The target is a bacterial protein of the DUF1877 family. Its binding site spans helices and neighbouring loops, combining hydrophobic patches with many acidic side chains.

Target sequence: MGLALEVGILADLKTADEEGFAHFKVQFDLLNQLLAQNQLPPHVEPEEMPVFSGAMFGYSGLHYLRRVAAHLIVNGAVPEPCVDRRPTDDPVMMACYDEIATMQDARSPEWKRFDHLLCHSDAEGYYVPLEFDEVLFDFEDLGLYGVQAGSSVKLLQECLTLAKALEMPTDLDGEDEVFFDAAESQGEGEGWRRYGMECYSCIHLIQAARHSIEHGAAIVFT

Starting binder, a 65-residue minibinder: RWKLTLKMDNVPPGHKRLAEKMVKRFHKAVDDDDDDDSIFLIFFTKIVLSKLEKRGNLSFTITKF

A model of the two together, with the target as the first chain:
Amino acid sequence: MGLALEVGILADLKTADEEGFAHFKVQFDLLNQLLAQNQLPPHVEPEEMPVFSGAMFGYSGLHYLRRVAAHLIVNGAVPEPCVDRRPTDDPVMMACYDEIATMQDARSPEWKRFDHLLCHSDAEGYYVPLEFDEVLFDFEDLGLYGVQAGSSVKLLQECLTLAKALEMPTDLDGEDEVFFDAAESQGEGEGWRRYGMECYSCIHLIQAARHSIEHGAAIVFT
Amino acid sequence: RWKLTLKMDNVPPGHKRLAEKMVKRFHKAVDDDDDDDSIFLIFFTKIVLSKLEKRGNLSFTITKF
């Protein structure tokens, strides 16, 4: 299917995988060290909650959404749907990431408006339900998977902004057939359905972020 | 075909470990695969290393050949 994500990882593993549970307990201790280094309160991951699980549409599904964010930053407009090419081959996406790397904190607020989506590893890592402006990086190499942590509060705001720009629904379950069907028919149909890959990623991130905030639990990419 | 080169002088031990970790991840991804994830790893590596560079005594170059 694709890049998996979960909200409620300790609750999920507590009775099912003792070694996995112990592993993530250590990871949350490391995450709390990173939060403390950045003058943020500790995150207490719940051990009992309803678990949310989701996946992107293939591994590159997240990059489709990141490409839309890059176009909004650089050109002020939603691009044509990404069809018959890799999103990471888009020169606008390259230029956006080059600016992020080059200018860092000197970027204008407009250039930072999607940092939690754009500046987070998609193979490993965490979003926590705390509000902070900049993605946190593990400069001490504590051993935190993904070497960074984002805010699920900021991620939700960013994805809702993208959903508005894409004119997609945000109150449907991400497992609704409409999202899967649009992703399978990328570029076809009308309106937001032309952006199926982008919207599939967006709705799953919105759901994960809402669940994260509601239950005080991290989003974990697995 | 991507190559990452680091220069470090009097870098804190943690920064050195993170930078070396990023170099290893980068070269493994380039050697194993040249797909969307590899290209994104190049973007992400630039972000991480640029943050380290701004914090002191580290510079890097990424070139395609």

The binder's second helix lies across target residues H63, T88, Y97 and F137, while its first helix meets the target loop bearing F139 and D141. All structures and outcomes here are computed predictions, with no experimental measurement behind them. Each candidate is made from, and compared with, the current lead, meaning the best design so far.

What happens with K3R in the binder's first strand and L41M in its second helix, where neither original residue steadily contacts the target? The candidate ranks better and becomes the current lead. Neither new side chain engages the target, and binder F44 and I47 lose some contacts, so the interface does not explain the gain.

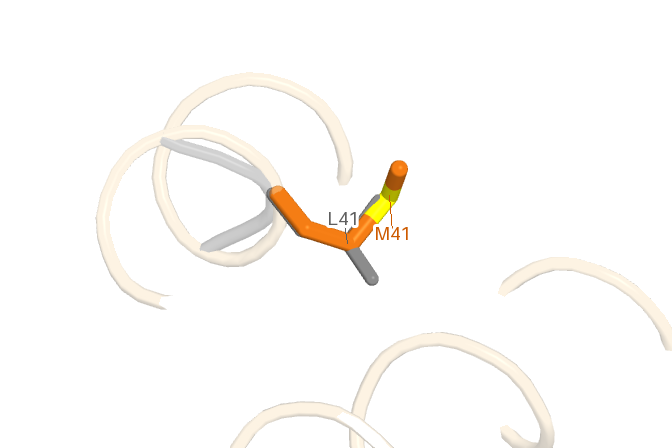
L41M, with the old side chain gray and the new orange; target residues, blue in other close-ups, are too distant to appear. Throughout, dashed lines are the polar contacts of just the one model drawn; the text counts only contacts that most of the models share.

Binder F43, in the second helix, rests against target T88, M94 and Y97; how does F43M fare? It is predicted to be tolerated, leaving the current lead unchanged. Methionine keeps M94 and Y97 but loses T88. New contacts from binder I39 and I47 may compensate.

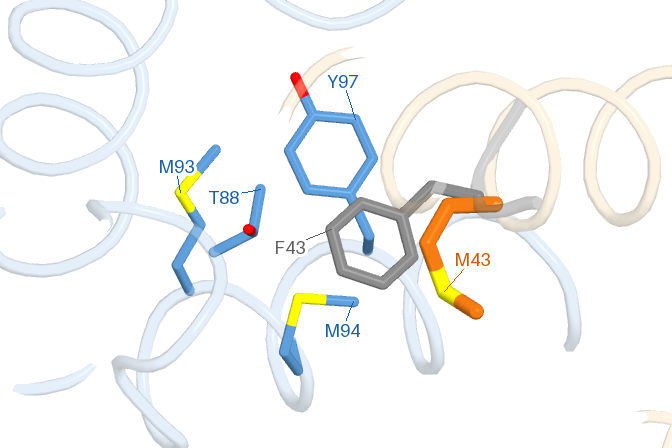
F43M beside target T88, M93, M94 and Y97.

What does K46H do, given that this second-helix lysine forms a salt bridge with target D98? The mutation is expected to help and is carried forward. Histidine gives up the bridge and lies against target A101, as binder I47 now does, while binder K64 reaches target M94. Closer packing may outweigh the lost charge pair.

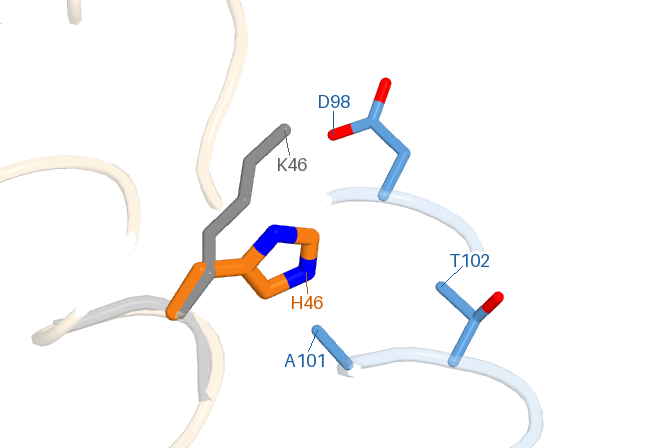
K46H with target D98, A101 and T102.

Binder R17 and K21 pair with target D141, binder I39 touches T88, and binder F44 sits among S121, F137, V147 and Q148; what follows from R17P, K21L, I39Q and F44I together? The candidate ranks far worse and is dropped. Both salt bridges vanish, as does the backbone hydrogen bond from binder H15 to target F139. Q39 still meets target T88, but I44 reaches only C119. Lost charge pairing, lost aromatic packing and backbone distortion by proline could all contribute.

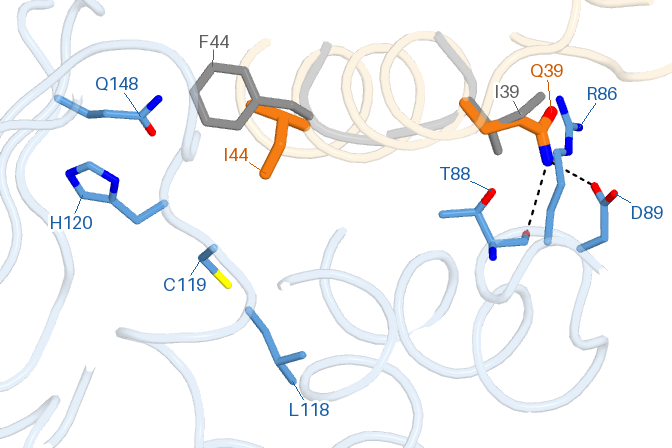
F44I and I39Q among target R86, T88, D89, L118, C119, H120 and Q148.

How does I39T affect the early second helix, where the isoleucine leans on target T88? The ranking hardly moves, so the current lead stays. Threonine preserves that contact and adds a hydrogen bond to target R86, while binder K64 leaves M94. A small polar side chain apparently serves as well here.

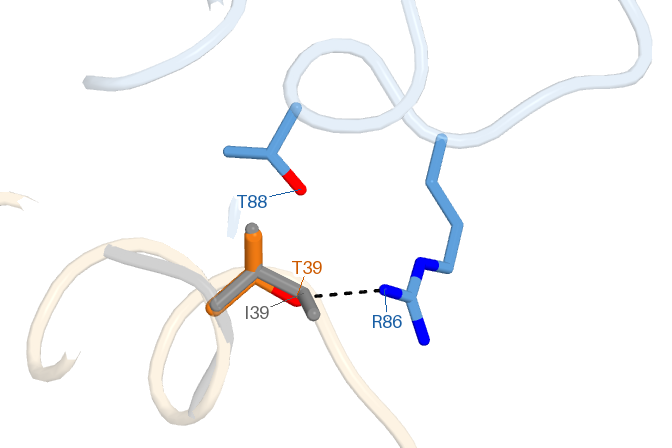
I39T next to target R86 and T88.

In the second helix, F40 nestles against target H63, R66 and Y97, and S50 hydrogen-bonds to target A101 and Q104; what comes of F40Q with S50H? This pair is predicted to bind far worse and is not kept. Glutamine stays in the pocket, hydrogen-bonding to Y97 and the backbone of target L118 and H120. Histidine touches target A101 and T102 but loses serine's hydrogen bonds. Polar contacts may be a poor substitute for a buried ring, though either mutation could be responsible.

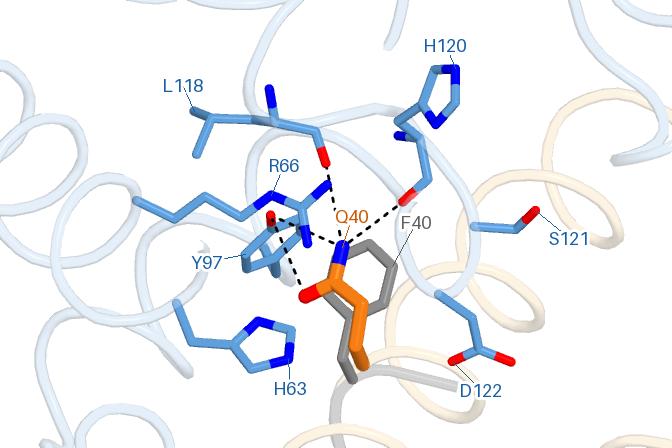
F40Q surrounded by target H63, R66, Y97, L118, H120, S121 and D122.

What about R17Y alone, replacing a first-helix arginine that forms a salt bridge with target D141 and a hydrogen bond with the E140 backbone? It is inferior by the score and is set aside. Tyrosine still lies against D141 but makes neither polar interaction, suggesting that this acidic loop favors a positive charge over bulk alone.

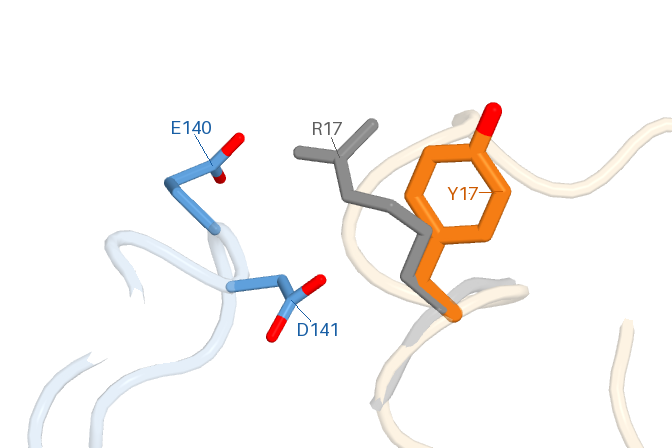
R17Y facing target E140 and D141.

Binder K64, on the second strand, touches target M94; what is the effect of K64E? The mutation is predicted to be damaging, so lysine stays. Glutamate makes no lasting target contact. Since the I39T candidate lost the same contact without penalty, a likelier cause is the negative charge added near an acidic target.

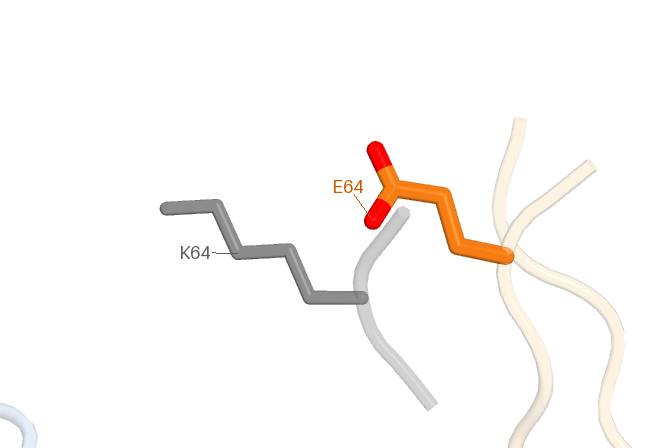
K64E, with the old binder overlaid on the new pose and no target residue near enough to draw.

How does H15Y compare, when this first-helix histidine both rests on target F139 and shares a backbone hydrogen bond with it? The candidate ranks about level and is not adopted. Tyrosine retains both interactions, as might be expected when the hydrogen bond needs no side-chain atoms.

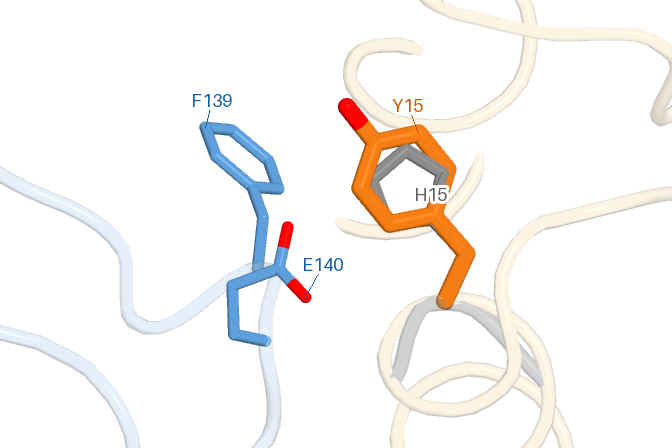
H15Y alongside target F139 and E140.

Binder R1 in the first strand and D33 in a loop have no steady target partner, nearby D35 grazes target R86, and I39 meets T88; what do R1G, D33N, D35S and I39T do together? The combination is superior by the score and becomes the current lead. G1 and N33 remain off the interface, S35 brushes R86 and T88, and T39 holds on to T88. These contacts reveal little. Removing two negative charges from an aspartate-rich stretch may ease repulsion, but no single mutation can be credited, and I39T alone was neutral.

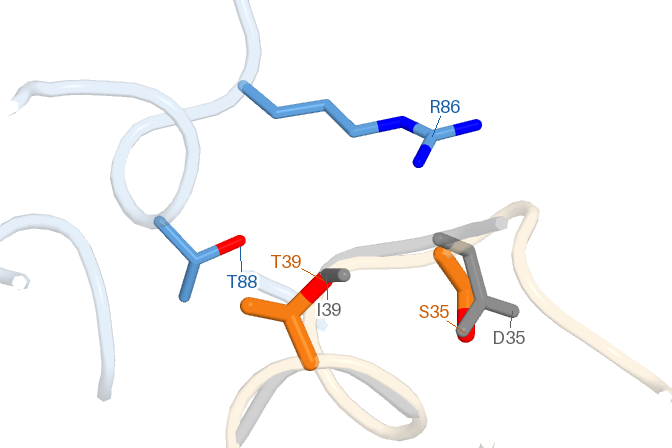
I39T and D35S near target R86 and T88.

What results from K7R in the first strand and K16R in the first helix, two binder positions without stable target contacts? The pair is predicted to be tolerated, and the current lead stands. Both arginines preserve the charge and stay off the target, which probably explains the tie, although binder W2 and K64 lose touch with target M94.

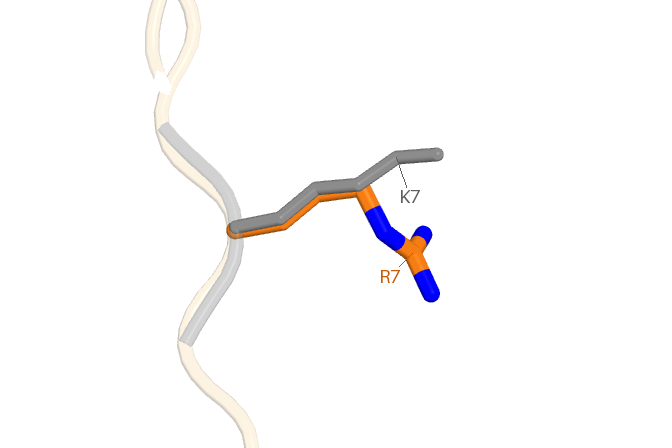
K7R, with no target residue within drawing distance.

Binder H15 meets target F139, R25 pairs with target E124, and F40 and F43 occupy the surface around target Y97; how do H15D, R25F, F40N and F43L fare? They are expected to hurt greatly and are discarded. D15 keeps only the backbone bond, F25 loses the salt bridge, N40 contacts only target H63, and L43 keeps M94 and Y97 but not T88. Losing the F40 ring is again a plausible cause, though the other mutations cloud the comparison.

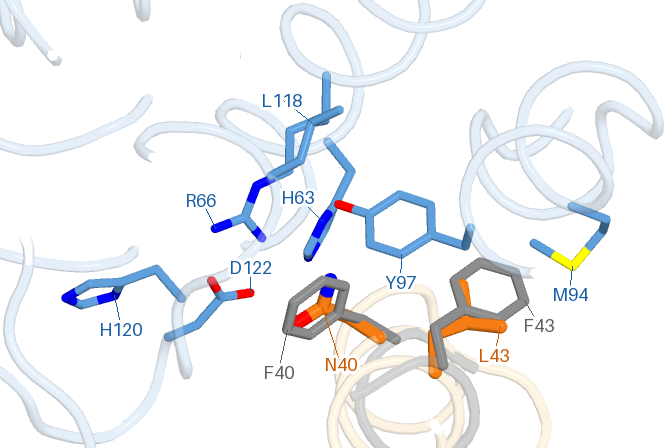
F40N and F43L with target H63, R66, M94, Y97, L118, H120 and D122.

What if R17E replaces the binder's arginine at target E140 and D141, while K51I replaces a second-helix lysine lying across target F137 and F139? The candidate is predicted to bind worse and is left behind. Isoleucine keeps both aromatic neighbours, whereas glutamate puts a negative charge beside D141. Trading attraction for repulsion is the likely reason, consistent with R17Y, but K51I is not tested separately.

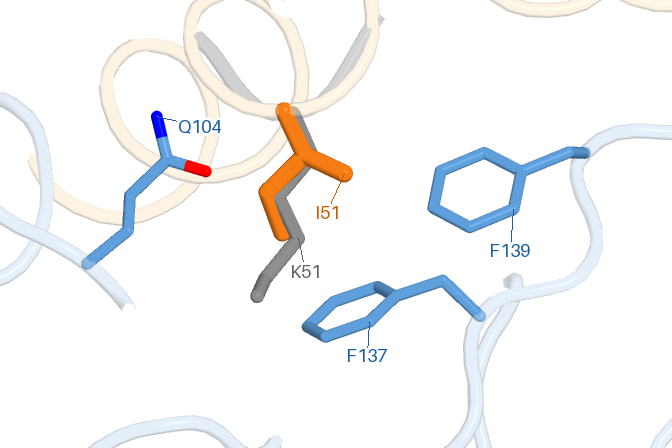
K51I beside target Q104, F137 and F139.

Binder D32 ends the first helix without a steady target contact, and K54 in the second only skims target Q104 and D105; what do D32V and K54A change? The score shows little difference, and neither is retained. Neither new residue engages the target, so little appears to be at stake at these positions.

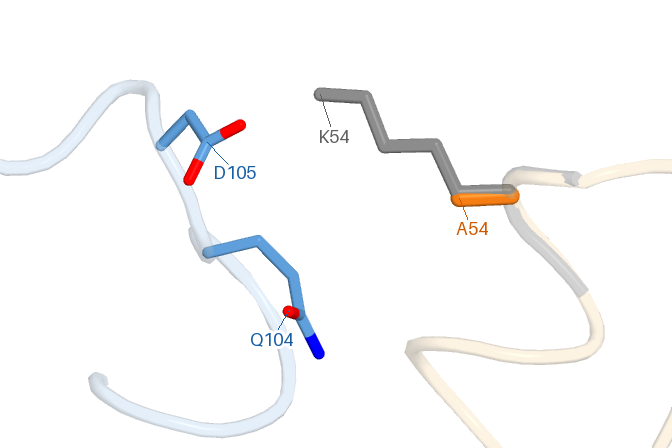
K54A near target Q104 and D105.

And how does K54A fare by itself, given that light contact with target Q104 and D105? It also ranks about the same, leaving the current lead in place. Alanine has no steady partner, and Q104 hydrogen-bonds to binder K51 instead of S50. The K54 side chain seems dispensable.

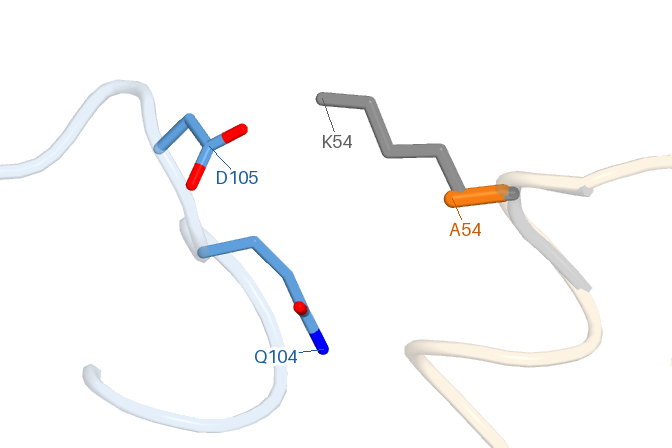
K54A as a single mutation, with target Q104 and D105.

What does F43M do in the current lead, where the binder's phenylalanine still contacts target T88, M94 and Y97? This time it ranks worse, and phenylalanine stays. Methionine again loses T88, while binder F44 trades target Q148 for H120 and binder K64 leaves M94. The earlier gains at binder positions 39 and 47 do not recur, so tolerance of methionine may depend on its neighbours, which now include T39 and H46.

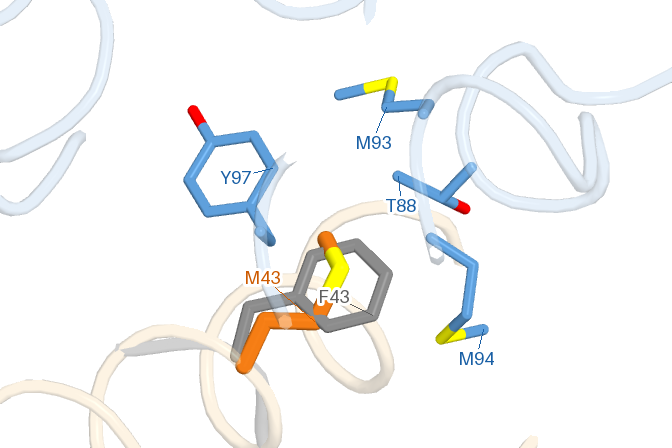
F43M against target T88, M93, M94 and Y97.

The best design overall carries R1G, K3R, D33N, D35S, I39T, L41M and K46H. It ranks far better than the start, and its interface is predicted with confidence.

Final sequence: GWRLTLKMDNVPPGHKRLAEKMVKRFHKAVDDNDSDDSTFMIFFTHIVLSKLEKRGNLSFTITKF

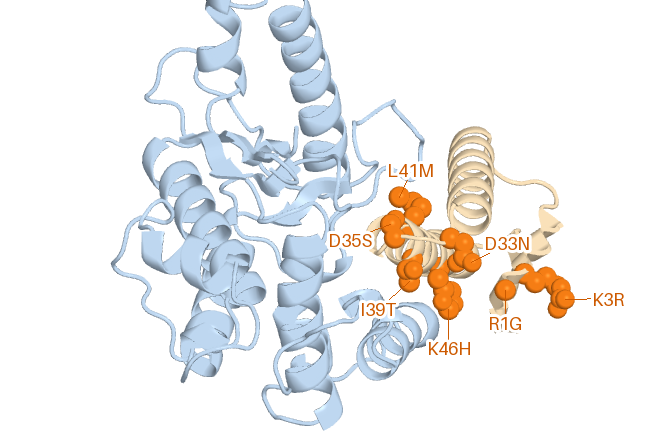
The whole final complex, with the target pale blue, the binder pale orange and side chains that differ from the start as orange spheres.

The predictions favor a binder whose second helix presents a hydrophobic, largely aromatic face: F40 against target H63, R66 and Y97, F43 against T88, M94 and Y97, and F44 against F137, V147 and Q148. Of these, only F43 is tested alone. Binder I47 extends that face, L18 and L52 cover target F139, and D36 hydrogen-bonds to target S60 and T88, although none of these four is varied. At the acidic edge, the predictions favor positive side chains, most clearly binder R17 at target D141, with weaker evidence for K21 there and R25 at target E124. Histidine is preferred to lysine at binder position 46, while position 15 accepts tyrosine, 39 threonine and 54 alanine. The changes to avoid, by these predictions, are removing the central aromatic rings, making position 40 polar, giving up the charge at 17, and placing glutamate at 17 or 64.